# Side-chain chemistry of a minibinder against a DUF86 protein

A binder for this site had to cover exposed aromatic and aliphatic side chains while accommodating the polar and charged groups among them. The surface, mostly helical with an adjoining loop, belonged to a DUF86 domain-containing protein from Mycoplasmopsis fermentans, and the sequence used may be a single domain of it. The minibinder had 68 residues and met the target with two helices.

Target sequence: MKERMKYLNIKIQEKMNHIHYLTGTVVHSVQKLEYRLTYLITLKKTIDEYEKKGKFKHNLFLKVVLEASSEAQKIFRSLYENTFGNLSQKAYQNGILSKNEHLELSKVVEDRNELIHFFFKDIEFKQTDDQLALYLDERINFLEDLFSRTRRWYEIIKNKIKKLEK

Starting binder: MTKKERLKKEIRRLFIQATIANFNLKLHIEDGSPDEVINRARERVKELLAKMDETFIELYKVEAEEKQ

A model of the two together, with the target as the first chain:
């Protein structure tokens, strides 16, 4: 056990521990964003469908509300298994995101995919402790930037939900 | 905008709000949320439906007055 500490610079180990913490934070934040996006798509599709039908008669109002909320539940369940990329595309297709918003969110999707699949692909090529430390600093910056963008997008989606409710 | 037009927009807004409220209630029930959370969600739905009834009644009064 002391032998493992022997082979690792304490600063390098501190950076790696920070990366593990940040990775968990980012993954959780992306999961919250995906849920909120699924919810927003569900509301948009439901509202659009029932506004087209024009069923706002007083004696049918409760019936239509109950039908619409049940349809929303079905749509929500059907979206549960979609990837983050598929949800982003569906949001664009349903008029929730502008073209520029879709492009920006797609970059978040791409970076989340890098985190999951490719995050440390270049670590084995760092031959000195100085090279490794700089690489880990860049990876920390990647995570901090992704977290910041994910939080910003969570607020964007939250505000779009509020707009639908007004 | 006329009072009639305002009331019709309010009915549309209440439809959206009531649908969202009932959808949230369904999610809370499905998720097994605490009873107090579910009860608050039920009360929100009831409040919106009551407001909708009041708004329709007001619309009918305005429409009846225009025919006189």
């Amino acid at each position: 056990m002391k032998e493992r500490m022997k082979y690792l610079n304490i600063k390098i180990q501190e950076k790696m521990n920070h990366i593990h913490y940040l990775t968990g934070t980012v993954v959780h934040s992306v999961q919250k964003l995906e849920y909120r996006l699924t919810y927003l798509i569900t509301l948009k599709k439901t509202i659009d469908e029932y506004e087209k039908k024009g069923k706002f008669k007083h004696n049918l109002f409760l019936k239509v509300v109950l039908e619409a909320s049940s349809e929303a539940q079905k749509i929500f369940r059907s979206l549960y298994e979609n990837t983050f990329g598929n949800l982003s595309q569906k949001a664009y297709q349903n008029g929730i995101l502008s073209k520029n918003e879709h492009l920006e969110l797609s970059k978040v999707v791409e970076d989340r995919n890098e985190l999951i699949h490719f995050f440390f692909k270049d670590i084995e090529f760092k031959q000195t402790d100085d090279q490794l430390a700089l690489y880990l600093d860049e990876r920390i910056n990647f995570l901090e930037d992704l977290f910041s963008r994910t939080r910003r997008w969570y607020e964007i989606i939250k505000n779009k939900i509020k707009k639908l409710e007004k | 905008m006329t009072k009639k037009e305002r009331l019709k927009k309010e009915i549309r807004r209440l439809f959206i709000q009531a649908t969202i409220a009932n959808f949230n209630l369904k999610l809370h029930i499905e998720d097994g949320s605490p009873d107090e959370v579910i009860n608050r969600a039920r009360e929100r739905v009831k409040e919106l439906l009551a407001k909708m009834d009041e708004t329709f009644i007001e619309l009918y009064k305005v429409e009846a007055e225009e025919k006189q």

All structures and effects on binding described here were computed, and none was measured. Each variant was built on and compared with the baseline, the best design up to that point. Residues belong to the binder unless labelled as the target's.

## 1. Phe15Tyr + Ile20Met

With Phe15Tyr + Ile20Met, predicted binding was about the same. Both replacements lay in helix 1. Tyr15 kept most of the phenylalanine's hydrophobic neighbours but lost target Phe61. Met20 stayed on target Leu43 and exchanged target Glu165 for Tyr39 and Thr46. The new contacts may have offset the losses, and the baseline stood.

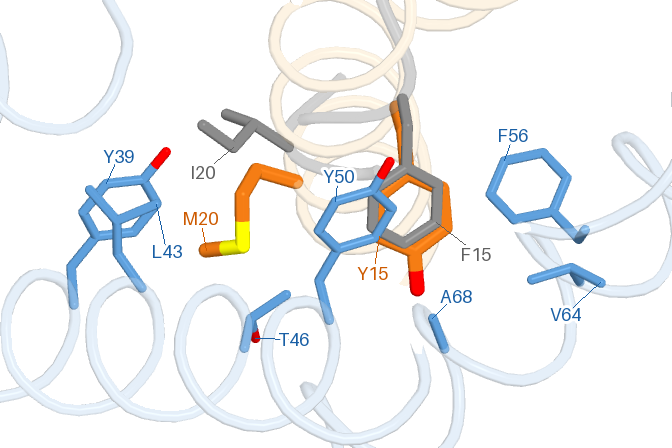
Phe15Tyr + Ile20Met near target Tyr39, Leu43, Tyr50 and Phe56, with old side chains gray, new ones orange and target residues blue. In every panel, a dashed line is a polar contact in that particular model; the text counts only contacts that most of the models share.

## 2. Gln17Lys + Asn24Ile

Modelled recognition of the target deteriorated under Gln17Lys + Asn24Ile. In helix 1, Gln17 had hydrogen-bonded to the backbone of target Glu165, and Asn24 to target Tyr39. Lys17 and Ile24 only grazed those partners. Losing the amides' hydrogen bonds plausibly explained the decline, and the pair was dropped.

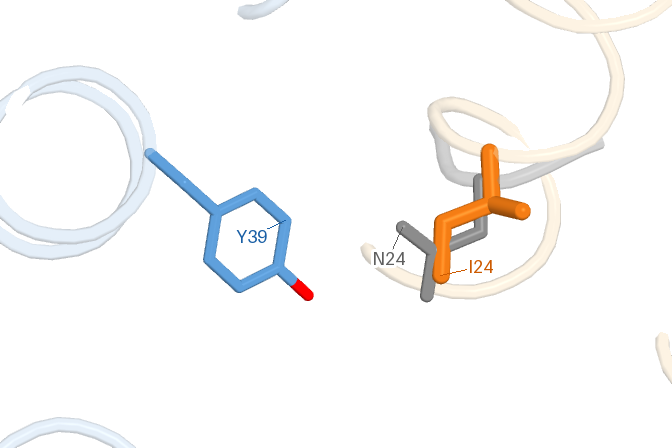
Asn24Ile beside target Tyr39.

## 3. Arg13Asp + Phe56Lys

The prediction for Arg13Asp + Phe56Lys was that binding fell sharply. Phe56, in helix 2, had nestled among target Phe56, Lys57, His58 and Phe61; lysine retained only Phe61. Asp13, in helix 1, lost the arginine's contact with target Lys166, and Asp53 lost its hydrogen bond to target His58. A flexible, charged chain was probably a poor substitute for the ring, though either replacement could have contributed. Neither was kept.

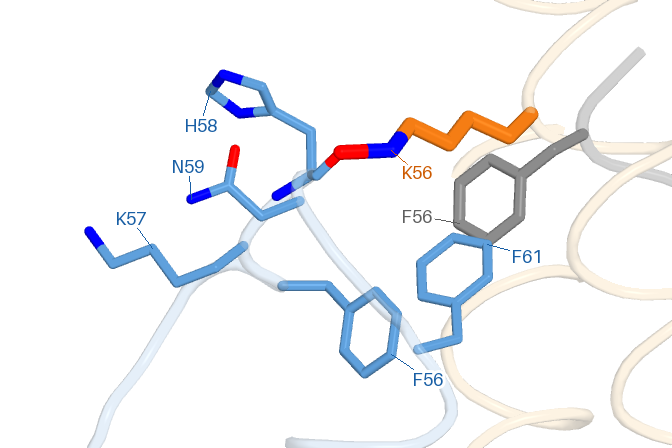
Phe56Lys with target Phe56, Lys57, His58 and Phe61.

## 4. Lys26Asp + Phe56Asn

Making Lys26Asp + Phe56Asn was expected to compromise binding severely. Asp26, in helix 1, reached target Gln73 but no longer Ser69. Asn56 kept only target Phe61, and the bond from Asp53 to target His58 vanished again. The repeated pattern suggested that this site needed a broad ring at position 56. The baseline stayed.

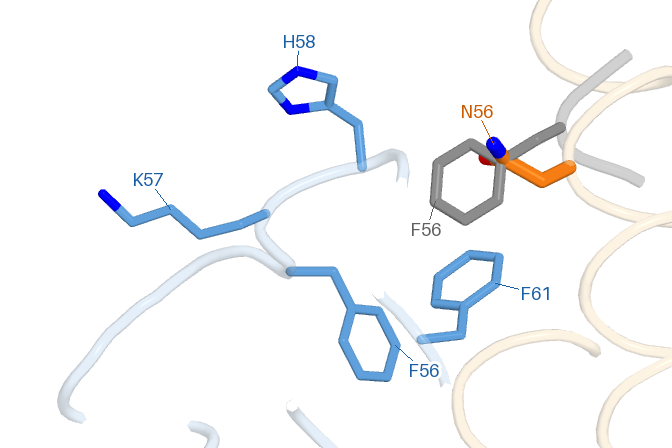
Phe56Asn with target Phe56, Lys57, His58 and Phe61.

## 5. Ile20Thr + Ile57Met

Under Ile20Thr + Ile57Met, predicted recognition continued essentially unaltered. Threonine, branched like isoleucine but smaller and more polar, held target Leu43 while releasing Glu165. Position 57, in helix 2, merely brushed target His58 with either side chain. The changes seemed tolerable but were not adopted.

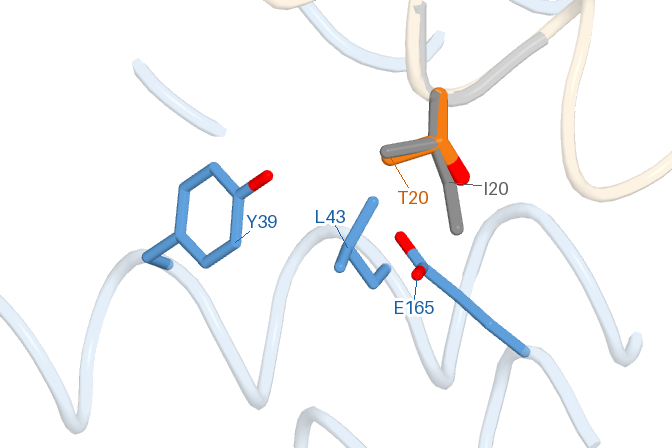
Ile20Thr near target Tyr39, Leu43 and Glu165.

## 6. Phe15Leu + Ile20Ala

For Phe15Leu + Ile20Ala, computed binding was down. Leu15 retained target Phe56 and Phe61 but lost Tyr50, Val64, Val65 and Ala68, while Ala20 touched only target Leu43. Shrinking both side chains together may have loosened the packing, but their shares could not be separated. The variant was discarded.

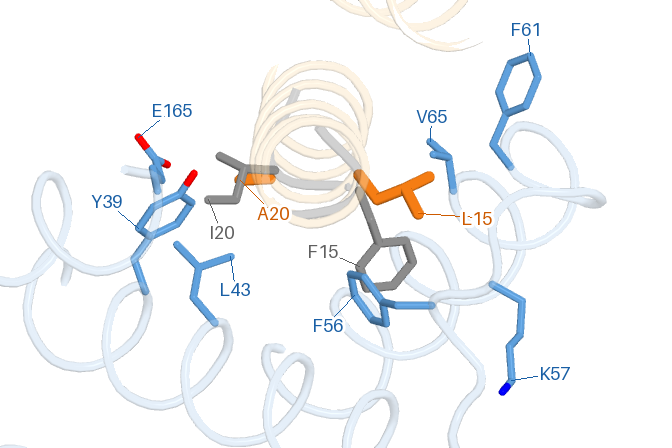
Phe15Leu + Ile20Ala near target Leu43, Phe56, Phe61 and Glu165.

## 7. Phe15Leu + Phe23Lys

With Phe15Leu + Phe23Lys, binding was predicted to be greatly weakened. The variant could not be placed reliably on the target, so its contacts were unknown. Phe23, in helix 1, had sat among target Tyr39, Thr42, Leu43, Ala72, Gln73 and Phe76. Burying a charge in that largely nonpolar pocket would be costly, which might explain the steeper fall than in the previous Leu15 variant. The baseline was retained.

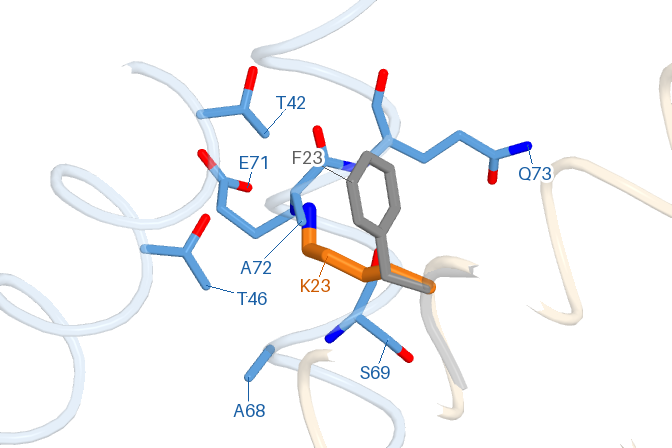
Phe23Lys, with the variant laid onto the earlier design's pose, near target Thr42, Ser69, Ala72 and Gln73.

## 8. Ile16Leu + Gln17Glu

Modelled recognition deteriorated markedly after Ile16Leu + Gln17Glu. Leu16, in helix 1, still rested on target Ile47. Glu17 had no lasting contact, and Arg13 and Ile20 disengaged from the target's C-terminal residues. Unlike glutamine, a charged glutamate side chain cannot donate a hydrogen bond, and it may also have been repelled by target Glu165. The pair was rejected.

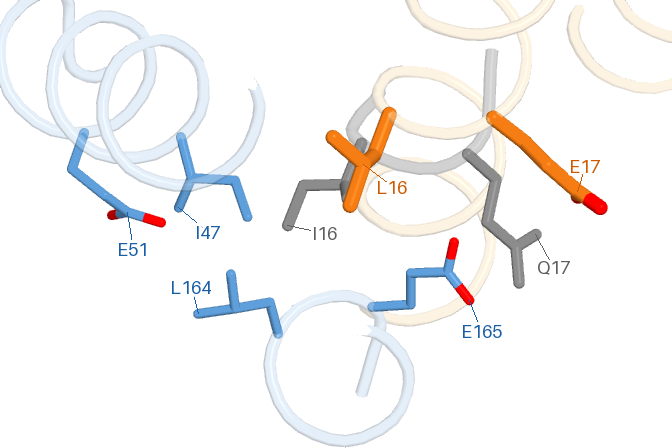
Ile16Leu + Gln17Glu with target Ile47, Glu51, Leu164 and Glu165.

## 9. Arg13Tyr + Thr19Ser

The forecast for Arg13Tyr + Thr19Ser was a steep drop in binding. Tyr13 only skimmed target Glu165 and Lys166. Ser19, in helix 1, lacked threonine's methyl group and lost close packing on target Ala68 and Ser69. The salt bridge from Arg12 to target Glu51 and the hydrogen bond from Asn24 to target Tyr39 also disappeared. Contacts gained by Gln17 and Ile20 apparently did not compensate, and the baseline stayed.

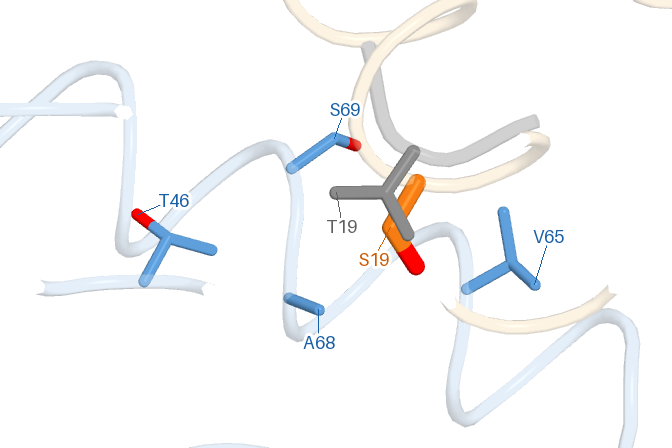
Thr19Ser near target Val65, Ala68 and Ser69.

## 10. Lys26Leu + Thr55Lys

Making Lys26Leu + Thr55Lys was expected to improve binding. Leu26 lay against target Ser69 and Gln73 just as lysine had, and position 55, in helix 2, made no lasting contact before or after. Elsewhere, Leu49 gained target Val65 and Asp53 gained target Phe61, while Phe15 lost target Phe61 and Ala68. These shifts did not clearly explain the gain. The variant became the baseline.

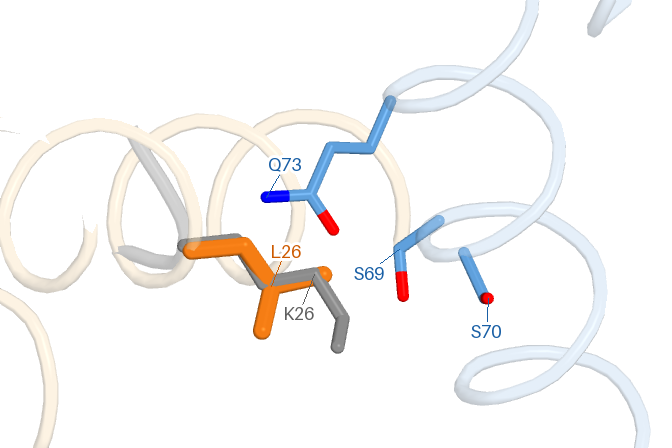
Lys26Leu beside target Ser69, Ser70 and Gln73.

## 11. Phe15Gly + Tyr60Glu

With Phe15Gly + Tyr60Glu, predicted recognition improved. Gly15 gave up nearly all of the ring's packing, although Ile16 now reached target Tyr50. In helix 2, Tyr60 had no steady partner in this baseline, whereas Glu60 packed against target His58 and hydrogen-bonded to it. A carboxylate suits a histidine donor, so that bond may have helped. The ring at position 15 was dispensable in this combination, and both replacements were carried forward.

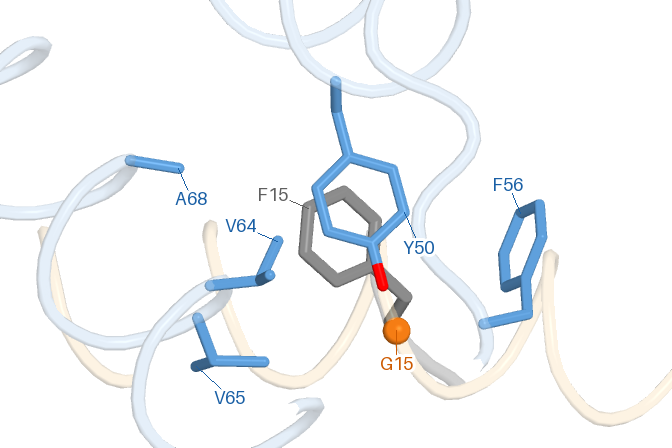
Phe15Gly near target Tyr50, Phe56, Val64, Val65 and Ala68.

## 12. Arg12Tyr + Phe23Leu

Computed binding was sharply down for Arg12Tyr + Phe23Leu. In helix 1, Tyr12 packed on target Tyr50 and Glu51 and hydrogen-bonded to the latter, where arginine had by now only brushed them. Leu23, however, kept just target Ala72 and Gln73, and Asn24 lost its bond to target Tyr39. An underfilled pocket at position 23 seemed the likelier cause. Neither replacement was kept.

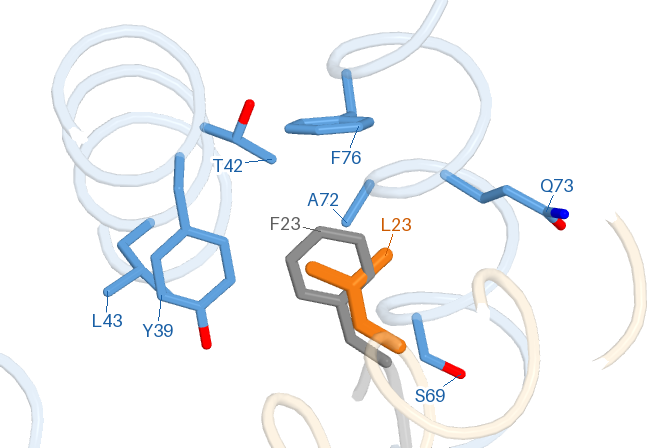
Phe23Leu among target Tyr39, Thr42, Leu43, Ala72, Gln73 and Phe76.

## 13. Ile20Leu + Leu27Met

Ile20Leu + Leu27Met was predicted to compromise binding badly. Leu20 still met target Leu43 and Glu165, and Met27, farther along helix 1, still met target Phe76. Asn24 lost its hydrogen bond to target Tyr39, but that had also happened without penalty in variant 1. The contacts left so large a decline unexplained, and the baseline stood.

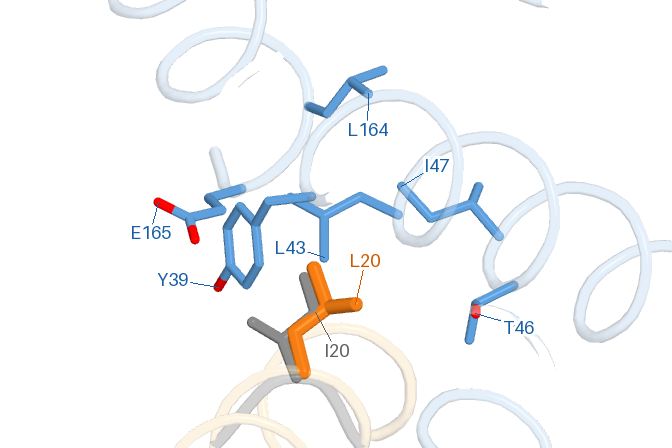
Ile20Leu near target Tyr39, Leu43, Ile47 and Glu165.

## 14. Lys8Glu + Phe56Tyr

Modelled recognition improved under Lys8Glu + Phe56Tyr. Lys8, early in helix 1, had no steady partner; Glu8 formed a salt bridge with target Lys55. Tyr56 preserved the packing on target Lys57, His58 and Phe61 and added a hydrogen bond to the backbone of target Phe56. Tyrosine seemed to suit the loop by offering both a ring and a hydroxyl. This variant became the baseline.

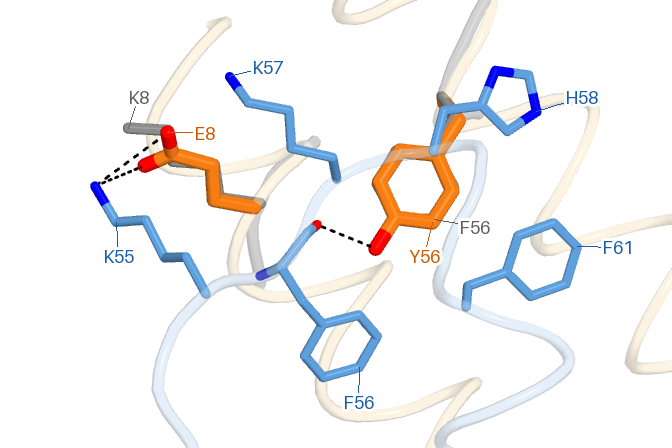
Lys8Glu + Phe56Tyr with target Lys55, Phe56, Lys57, His58 and Phe61.

## 15. Glu8Lys + Leu26Lys

For Glu8Lys + Leu26Lys, which restored two starting residues, predicted binding was flat. Lys8 exchanged the salt bridge for a like charge near target Lys55, and Lys26 kept target Ser69 and Gln73. Unless their effects cancelled, neither position mattered much, which pointed to Tyr56 as the likelier source of the preceding gain. The baseline kept Glu8 and Leu26.

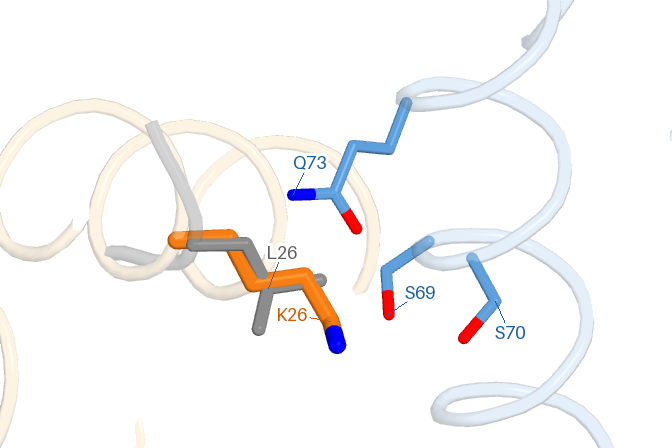
Leu26Lys beside target Ser69, Ser70 and Gln73.

## 16. Glu30Leu + Asp53Ile

With Glu30Leu + Asp53Ile, binding was expected to be far weaker. Glu30, late in helix 1, had made a hydrogen bond to target Gln73 and a salt bridge to target Arg77; leucine hardly reached either. In helix 2, Ile53 stayed on target Phe61 but lost the aspartate's bond to target His58. Hydrocarbon side chains could not satisfy these polar partners, which probably accounted for the loss. The pair was dropped.

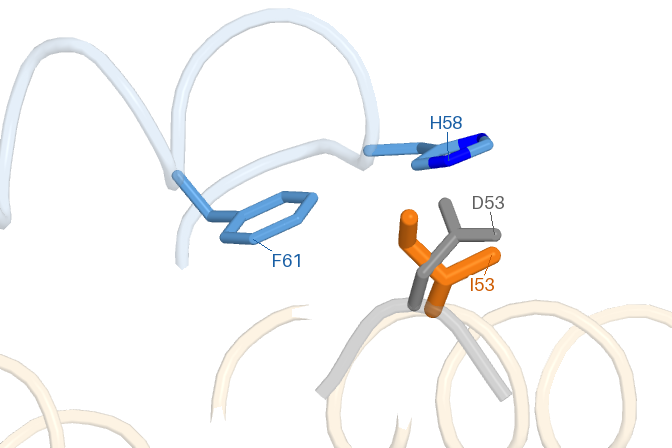
Asp53Ile near target His58 and Phe61.

## 17. Leu26Asp + Met52Val

Predicted recognition was little altered by Leu26Asp + Met52Val. Asp26 kept target Gln73 but lost Ser69, and Val52, in helix 2, kept target Phe61 but lost Val65. Glu60 lost its bond to target His58, perhaps offset by new bonds from Arg12 to the target backbone. Tolerance of Asp26 here suggested that Asn56 had been the main problem in variant 4. The baseline was unchanged.

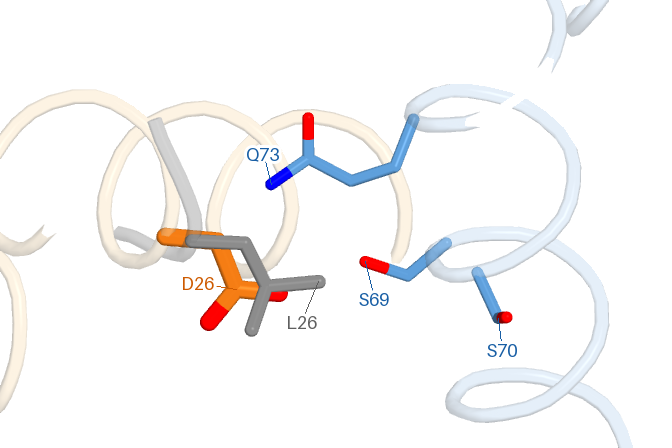
Leu26Asp beside target Ser69, Ser70 and Gln73.

## 18. Phe23Leu + Glu30Pro

The prediction for Phe23Leu + Glu30Pro was a large fall in binding. Leu23 again retained only target Ala72 and Gln73. Pro30 lost the polar links to target Gln73 and Arg77 and may have strained the helix. A new hydrogen bond from His28 to target Tyr35 apparently could not compensate, and the variant was discarded.

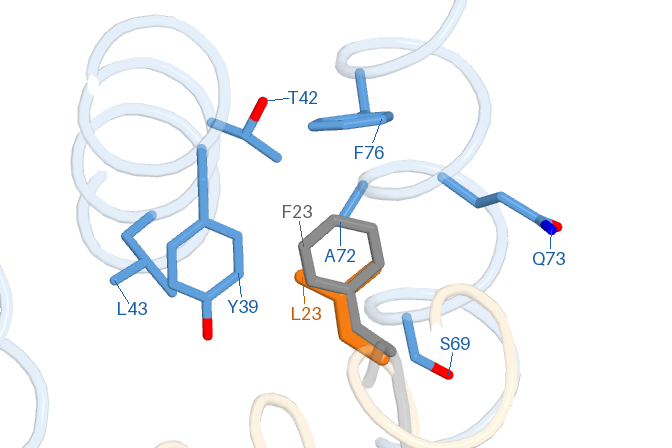
Phe23Leu among target Tyr39, Thr42, Leu43, Ala72, Gln73 and Phe76.

## The resulting design

The best design was variant 14, carrying Lys8Glu + Phe15Gly + Lys26Leu + Thr55Lys + Phe56Tyr + Tyr60Glu. It was predicted to bind far better than the starting design, with a confidently modelled interface.

Final binder: MTKKERLEKEIRRLGIQATIANFNLLLHIEDGSPDEVINRARERVKELLAKMDEKYIELEKVEAEEKQ

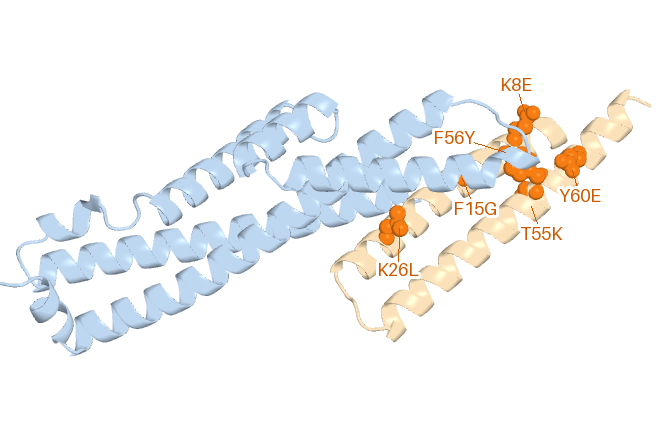
The whole final complex, with the target pale blue, the binder pale orange and side chains that differ from the start shown as orange spheres.

## What the predictions favored at this site

The predictions favored an aromatic anchor on each helix: phenylalanine at position 23, in the pocket between target Tyr39 and Phe76, and a ring at position 56, preferably tyrosine, against target Lys57, His58 and Phe61. Ile16, Thr19, Ile20, Leu27 and Leu49 supplied further packing.

Around these anchors, the models favored matched polar groups: Gln17 near the target's C-terminus, Asn24 at target Tyr39, Glu30 at target Gln73 and Arg77, and Asp53, possibly aided by Glu60, at target His58. Position 26 accepted varied chemistry, position 8 seemed permissive, and position 15 did not require a ring.

The changes to avoid were nonaromatic anchors, a charge at position 17, and nonpolar residues at 24, 30 or 53. Variants that replaced Arg13 or trimmed Thr19 also fared poorly, and even the conservative Ile20Leu + Leu27Met was costly. Because replacements always came in pairs, each single-position preference remained an inference.